Student: I have two sequences here, each numbered straight along its own chain. One is the target, a single-stranded DNA-binding protein from a Deltaproteobacteria bacterium, possibly a single domain of it.
Target: MFYFNRIILAGRVLENPEIRYTRKGSVVCLFSLWLKETGMKELEGVKNEFKIPIIAIGSGEDFVKAINKGDNLFVEGSLLKRIWEKEGVLKEEAVVLAKKIITIKGGKNVEPEKSG
The other is the starting binder, a nanobody of 120 residues.
Starting binder: QVQLQESGGGLVQPGGSLRLSCAASGLDDGFEYNSWYRQAPGKERELVATTDSFFSRTQYADSVKGRFTISRDNAKNTVSLQMNSLKPEDTAVYYCNLNLITSEGSENYWGQGTQVTVSS
What does the site look like?

Tutor: It is mostly strand surface, with a short loop at the target's Arg23 and Lys24. Basic residues (Arg20, Arg23, Lys24) cluster at one end, greasy ones (Val28, Leu30, Ile55, Ile57, Leu80, Leu97) run through the middle, and Glu18 and Glu85 add acidic spots. Every structure and every binding outcome we discuss is computed; nothing has been measured. In the starting model, the binder's first loop puts Asp29 and Glu32 by the basic end and Phe31 on Val28. Its second loop places Phe54 on Leu30, and its third lays Ile101 and Ser106 on Leu80. Each step changes the reference, the best design so far, and replaces it only if binding is predicted to improve.

Student: First step: categorise the mutation aspartate 29 to glutamine, in the first loop, as affinity-enhancing, affinity-reducing or affinity-neutral.

Tutor: Affinity-reducing, by prediction, so the reference stays. Asp29's side chain hydrogen-bonds to the target's Thr22 and to the backbone of Arg23, and it also lies against Lys24. The model doesn't place the glutamine reliably. A likely reason for the loss is that glutamine has no negative charge to offer this basic corner.

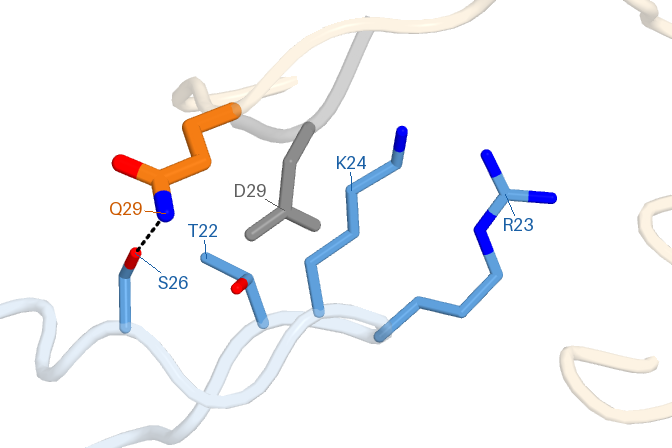
Close-up of aspartate 29 to glutamine, old side chain gray and new one orange, with the target's Thr22, Arg23, Lys24 and Ser26 in blue. Here and below, any dashes link polar atoms that lie close in one sampled model; the discussion ignores those that don't recur across predictions.

Student: Next, glutamate 104 to serine, in the third loop. What is the binding consequence?

Tutor: None: predicted binding is about the same, and the reference is kept. Glu104 only grazes the target's Leu97, and the serine's position is uncertain. With so little contact to lose, a flat result is unsurprising.

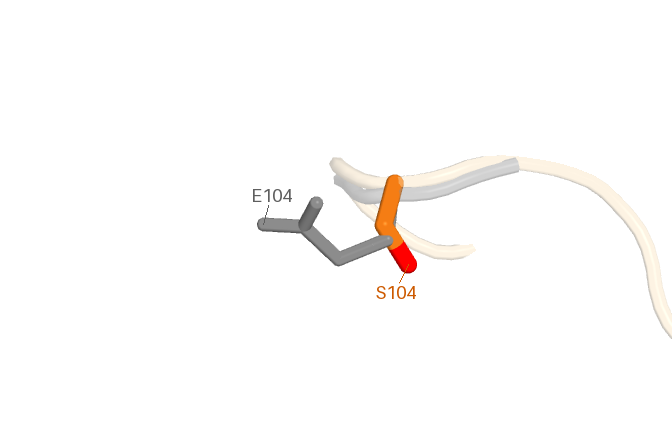
Close-up of glutamate 104 to serine, with no target residue near enough to be drawn.

Student: Now three mutations together: aspartate 29 to tyrosine, phenylalanine 54 to glutamine in the second loop, and serine 103 to alanine in the third. Could they give a tighter hold?

Tutor: No, the predicted hold is looser, and the trio is dropped. Asp29 has the polar contacts we saw, Phe54 packs on the target's Leu30, and Ser103 hydrogen-bonds to Lys99 through its backbone. None of the new side chains is placed with confidence. Tyrosine lacks aspartate's charge and glutamine is a poor match for Leu30, but the step can't divide the blame.

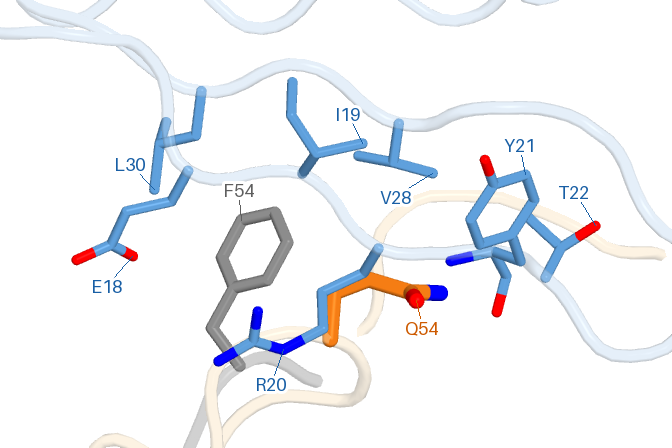
Close-up of phenylalanine 54 to glutamine, laid onto the earlier design's pose, with the target's Arg20, Val28 and Leu30 among the residues drawn.

Student: True or false: leucine 27 to serine, aspartate 29 to tryptophan and tyrosine 33 to phenylalanine, all in or beside the first loop, would together favor binding relative to the reference.

Tutor: False; they are predicted to disfavor it, and the reference stands. Leu27 has only a slight touch on the target's Arg23, while Tyr33 packs on Arg82. The new positions are unclear. Asp29 again gives up its charge, this time to a bulky aromatic, which may contribute, though the three changes can't be separated.

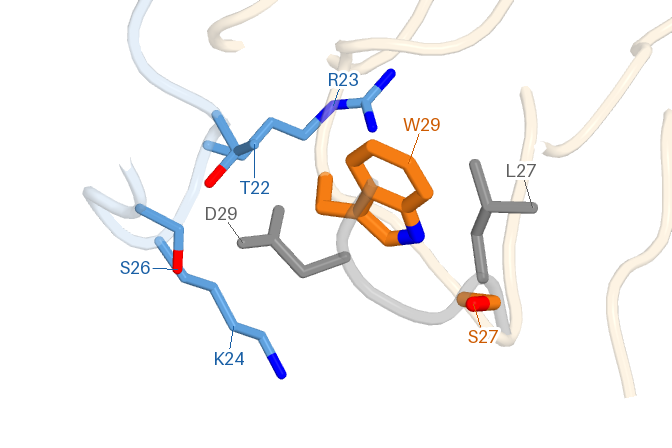
Close-up of aspartate 29 to tryptophan and leucine 27 to serine, laid onto the earlier design's pose, with the target's Thr22, Arg23, Lys24 and Ser26.

Student: Take leucine 27 to tryptophan alone. Does it give better affinity than the reference has?

Tutor: No, poorer affinity is predicted, so leucine 27 remains. It makes only that faint contact with the target's Arg23, and the tryptophan isn't modelled reliably. The contacts don't really explain the loss; tryptophan's much larger size may disturb the loop.

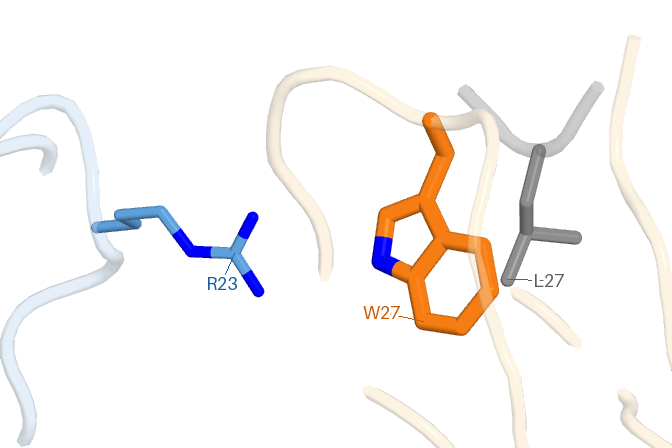
Close-up of leucine 27 to tryptophan, with the target's Arg23.

Student: If glutamate 32 became lysine, tyrosine 33 became aspartate and serine 103 became lysine, would binding suffer?

Tutor: Yes, it is expected to suffer, and the reference is unchanged. Glu32, in the first loop, forms a salt bridge with the target's Arg23. Lysine there would set positive against positive, a plausible part of the problem. Tyr33's packing on Arg82 and Ser103's backbone bond to Lys99 are also put at risk, and no replacement is clearly placed.

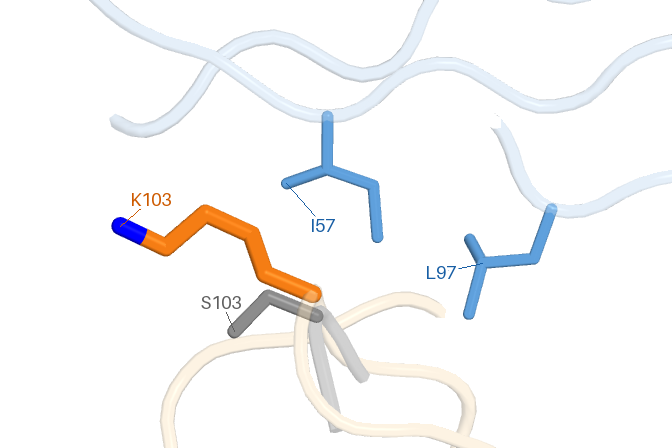
Close-up of serine 103 to lysine, with the target's Ile57 and Leu97.

Student: Categorise glutamate 32 to aspartate, which keeps the charge.

Tutor: Affinity-reducing, according to the predictions, so glutamate stays. The model is unsure where the aspartate goes. Since the charge is the same, the shorter side chain is the likely culprit: it may not reach the target's Arg23 as well.

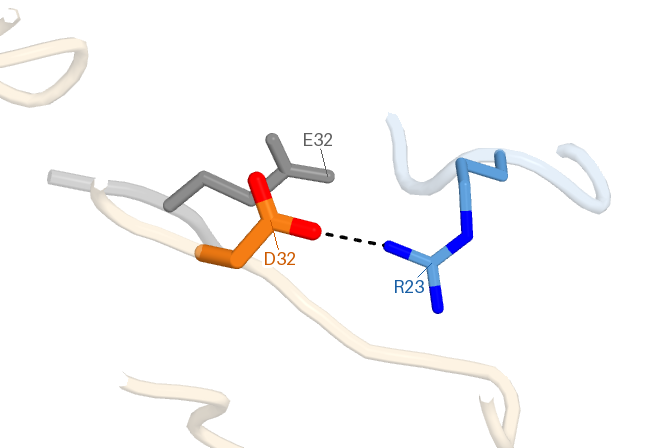
Close-up of glutamate 32 to aspartate, with the target's Arg23.

Student: Phenylalanine 54 to leucine, in the second loop: a verdict on its consequence?

Tutor: Improvement, and a large one in the predictions; this design becomes the reference. Residue 54 keeps its backbone hydrogen bond to the target's Arg20, while its side chain goes from packing on Leu30 to packing on Arg20, Tyr21 and Val28. The whole pose shifts, and the neighboring Phe55 now packs on Glu18. Some contacts go, including Ile101's with Leu80. Perhaps the smaller leucine lets the loop settle more closely.

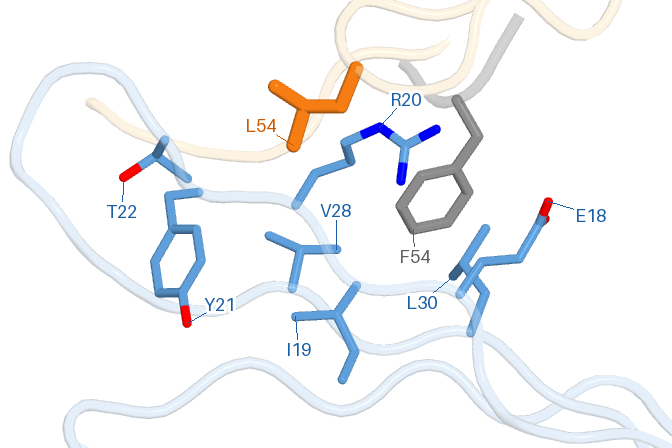
Close-up of phenylalanine 54 to leucine, with the target's Arg20, Tyr21, Val28 and Leu30 among the residues drawn.

Student: On that new reference, could aspartate 29 to proline, phenylalanine 55 to tryptophan and arginine 57 to tryptophan, the last two in the second loop, tighten the hold?

Tutor: No, a much looser hold is predicted, and all three are discarded. Asp29 now also bonds to the backbone of the target's Lys24. Phe55 covers Glu18, Ile19, Arg20, Val28 and Leu30, and Arg57 has a salt bridge with Glu18. Neither proline nor tryptophan can supply the lost charges, one probable cost, but the new side chains have no dependable placement and the shares are unknown.

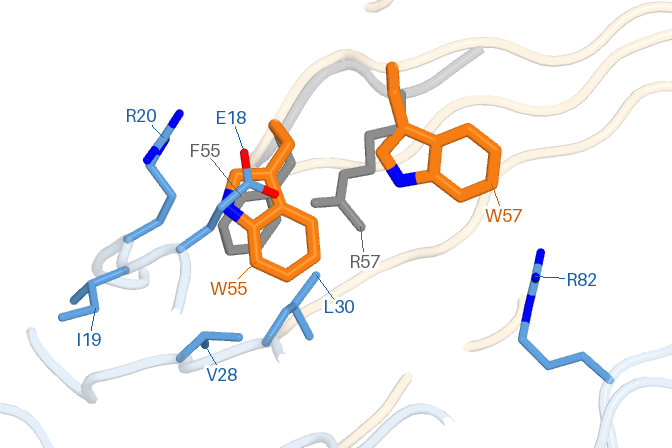
Close-up of phenylalanine 55 to tryptophan and arginine 57 to tryptophan, laid onto the earlier design's pose, with the target's Glu18, Arg20, Leu30 and Arg82 among the residues drawn.

Student: True or false: leucine 54 to phenylalanine, with serine 103 to leucine and glycine 105 to asparagine in the third loop, would favor binding.

Tutor: False; binding is predicted to be far weaker, and the reference holds. Leu54 packs on the target's Arg20, Tyr21 and Val28, Ser103 has its backbone bond to Lys99, and Gly105 hardly meets Leu97. The variant's contacts are uncertain. Restoring the larger phenylalanine at 54 may undo the earlier gain, though its two companions could share the damage.

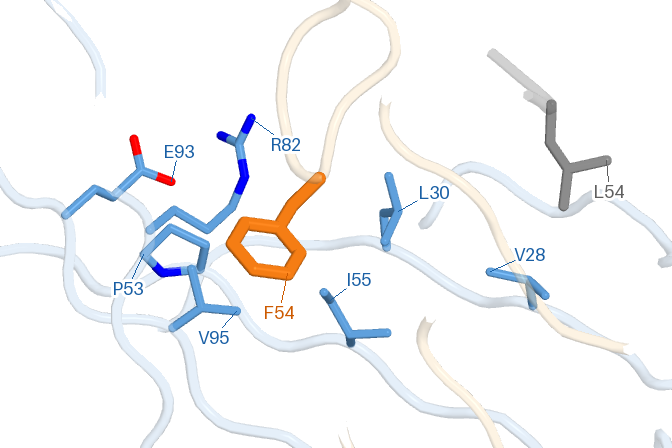
Close-up of leucine 54 to phenylalanine, laid onto the earlier design's pose, with the target's Val28, Leu30, Ile55 and Arg82 among the residues drawn.

Student: Does tyrosine 33 to asparagine, with phenylalanine 55 to leucine and isoleucine 101 to leucine, give better affinity?

Tutor: No, much poorer affinity is predicted, so none is kept. Asn33 loses Tyr33's packing on the target's Arg82, and Leu55 merely brushes Leu30 and Arg82 where Phe55 covered five residues. Leu101 actually gains, packing on Ile55, Ile57 and Leu97. That gain doesn't rescue the design, perhaps because two aromatic side chains have gone.

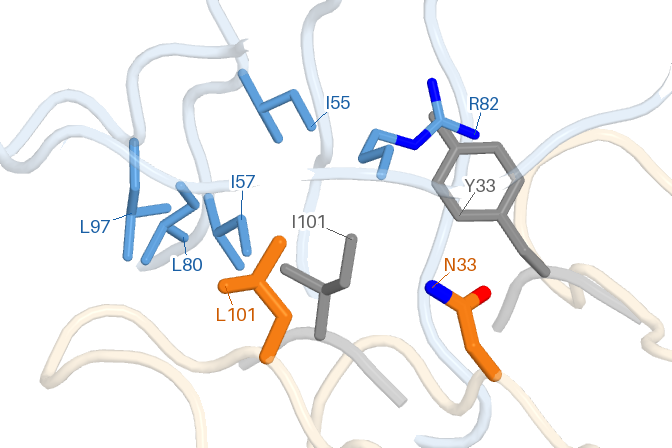
Close-up of isoleucine 101 to leucine and tyrosine 33 to asparagine, with the target's Ile55, Ile57, Leu80, Arg82 and Leu97.

Student: Would binding suffer from aspartate 29 to leucine, leucine 54 to glutamine and serine 103 to tyrosine?

Tutor: Yes, badly, on the model's estimate, and the reference survives again. Leucine can't replace Asp29's charge beside the target's Arg23 and Lys24, and glutamine is less suited than leucine to packing on Val28. Those are inferences, since the new side chains lack a trustworthy position and the mutations came as a group.

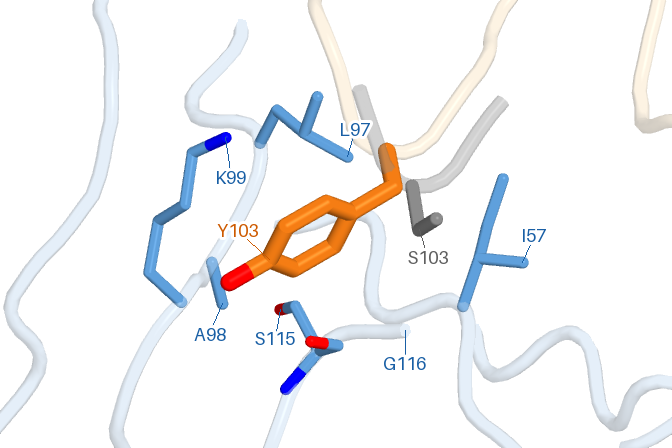
Close-up of serine 103 to tyrosine, laid onto the earlier design's pose, with the target's Ile57, Leu97 and Lys99 among the residues drawn.

Student: Phenylalanine 55 to histidine, on its own: enhancing, reducing or neutral?

Tutor: Strongly affinity-reducing, as predicted, so phenylalanine stays. His55 keeps no steady contact with the target, against five residues for Phe55. The pose moves, and the backbone bonds from Leu47 to Glu85 and from Leu54 to Arg20 disappear. Histidine is aromatic too, but smaller and more polar, which probably suits this greasy patch less.

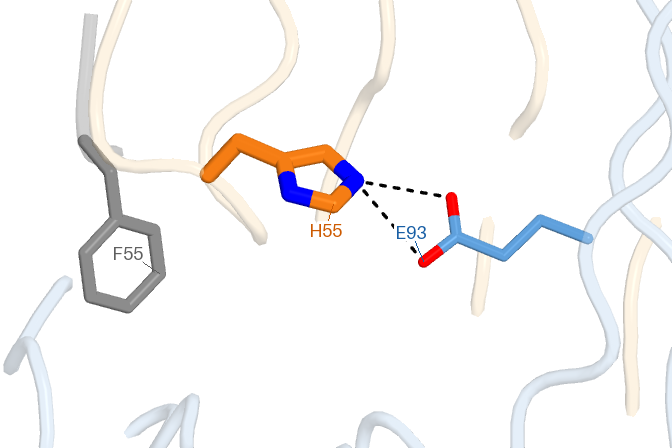
Close-up of phenylalanine 55 to histidine, with the old binder laid onto the new pose and the target's Glu93 drawn.

Student: A verdict on tyrosine 33 to proline, arginine 57 to methionine and glutamate 104 to arginine together?

Tutor: Decline, and a steep one by prediction; the reference is retained. Tyr33 packs on the target's Arg82, Arg57 pairs with Glu18, and Glu104 lightly touches Leu97 and Lys99. Methionine has no charge for Glu18, and arginine at 104 would bring positive charge towards Lys99. Either could hurt, but the replacements aren't firmly placed and nothing here separates them.

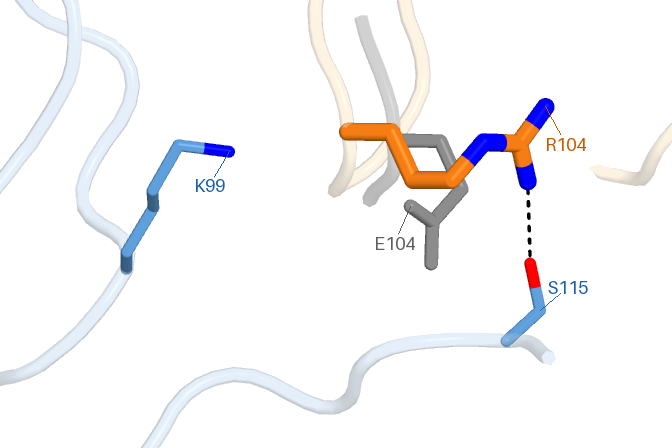
Close-up of glutamate 104 to arginine, with the target's Lys99 and Ser115.

Student: Could leucine 54 to lysine, phenylalanine 55 to isoleucine and serine 103 to threonine give a tighter hold?

Tutor: No, a looser one is predicted, and the reference remains. Lys54 packs on the target's Glu18 but loses the backbone bond to Arg20. The binder's new Ile55 sits on the target's Pro53 and Ile55, away from Phe55's old patch, and Thr103 makes only light contact. The pose shifts, and Asp52 gains a salt bridge with Arg20. That doesn't make up the difference, possibly because isoleucine covers less surface than phenylalanine.

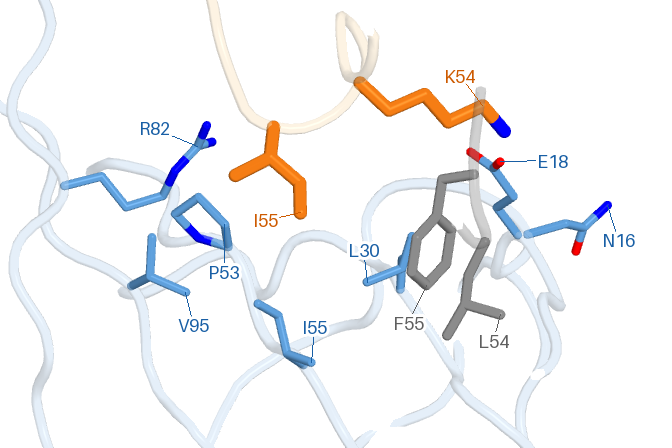
Close-up of phenylalanine 55 to isoleucine and leucine 54 to lysine, with the old binder laid onto the new pose and the target's Glu18, Leu30, Pro53 and Ile55 among the residues drawn.

Student: True or false: aspartate 29 to threonine, phenylalanine 31 to tryptophan and glutamate 104 to arginine would favor binding.

Tutor: False; the predictions have them strongly disfavoring it, so the reference carries on. Phe31, in the first loop, packs on the target's Val28 and Leu30. Threonine is polar but uncharged, so Asp29's match to the basic corner is again lost, a likely factor. The model can't settle the new contacts or the separate effects.

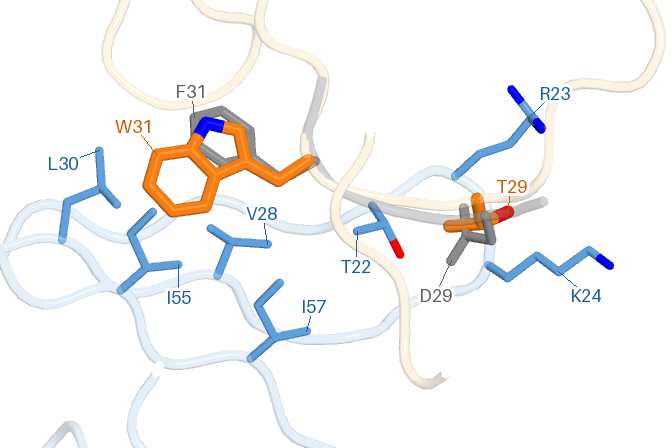
Close-up of aspartate 29 to threonine and phenylalanine 31 to tryptophan, laid onto the earlier design's pose, with the target's Thr22, Lys24, Val28 and Leu30 among the residues drawn.

Student: Does phenylalanine 31 to tyrosine, with serine 53 to asparagine and glutamine 59 to isoleucine in and near the second loop, give better affinity?

Tutor: Yes, better affinity is predicted, and all three enter the reference. Tyr31 packs on the target's Val28 and Ile55. Ile59 reaches Ile83, Trp84, Glu85 and Leu90, where Gln59 packed on Trp84 alone. Residue 53 has no steady contact before or after. Nearby, Lys65 gains a salt bridge with Glu85, while Leu47 loses its backbone bond there. Isoleucine's greasy side chain plausibly helps, but no single mutation can claim the gain.

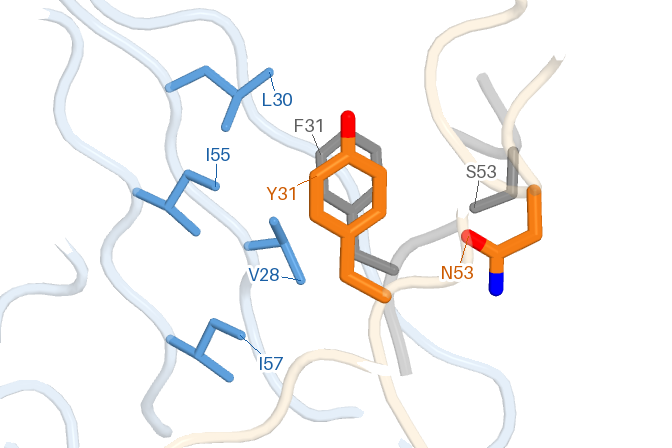
Close-up of phenylalanine 31 to tyrosine and serine 53 to asparagine, with the target's Val28, Leu30, Ile55 and Ile57.

Student: If asparagine 34 became threonine, by the first loop, and serine 106 became alanine and asparagine 108 became aspartate, in the third, would binding suffer?

Tutor: No, it is predicted to improve, and the trio joins the reference. Ala106 still packs on the target's Leu80, as Ser106 did, and positions 34 and 108 have no steady contact either way. Ile101 gains packing on Ile55 and Ser103 on Ile57, while Lys65 drops a bond to the backbone of Gly88. These contacts don't clearly explain the gain or show which mutation matters.

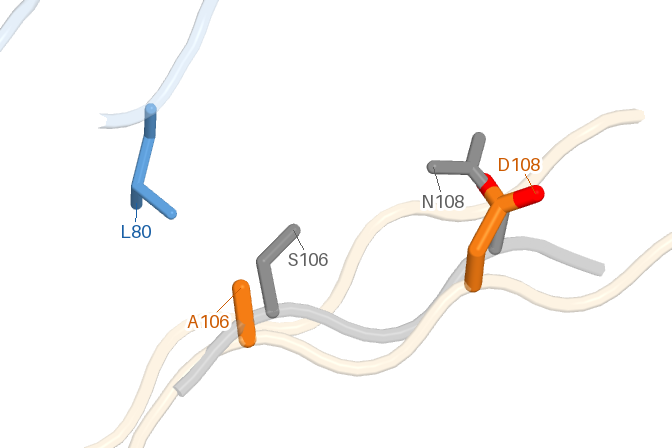
Close-up of serine 106 to alanine and asparagine 108 to aspartate, with the target's Leu80.

Student: So which design is best overall?

Tutor: This last reference, predicted to bind far better than the start. It carries Tyr31, Thr34, Asn53, Leu54, Ile59, Ala106 and Asp108.
Best design: QVQLQESGGGLVQPGGSLRLSCAASGLDDGYEYTSWYRQAPGKERELVATTDNLFSRTIYADSVKGRFTISRDNAKNTVSLQMNSLKPEDTAVYYCNLNLITSEGAEDYWGQGTQVTVSS

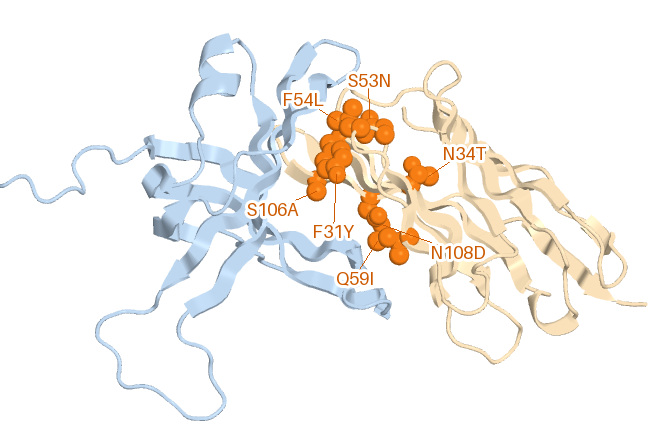
The whole final complex, target pale blue and binder pale orange, with the side chains that differ from the start as orange spheres.

Student: What does this target want from a binder, then?

Tutor: The predictions favor a small acidic side chain at 29, facing the target's Thr22, Arg23 and Lys24. Glutamine alone weakened binding there, and every mixed step that replaced Asp29 lost too. At 32, keep glutamate: even aspartate fell short.

In the second loop, leucine at 54 is the clearest single gain, and phenylalanine at 55 should stay to cover Glu18, Arg20, Val28 and Leu30. Histidine failed there alone; tryptophan, leucine and isoleucine failed only in company. A greasy residue at 59, beside Ile83, Trp84 and Leu90, looks promising, as does tyrosine at 31 over Val28, Leu30 and Ile55, though they arrived together.

In the third loop, Ile101 and Ala106 supply modest greasy contacts with Ile55, Leu97 and Leu80. Serine 103 is best left alone, with the caution that its replacements were never tested singly. The same caution covers Tyr33 and Arg57. Position 104 tolerated serine in the starting design, but arginine appeared only in losing mixtures.

What to avoid, then, is removing the acidic side chains at the basic end, trimming Phe55, or putting tryptophan at 27.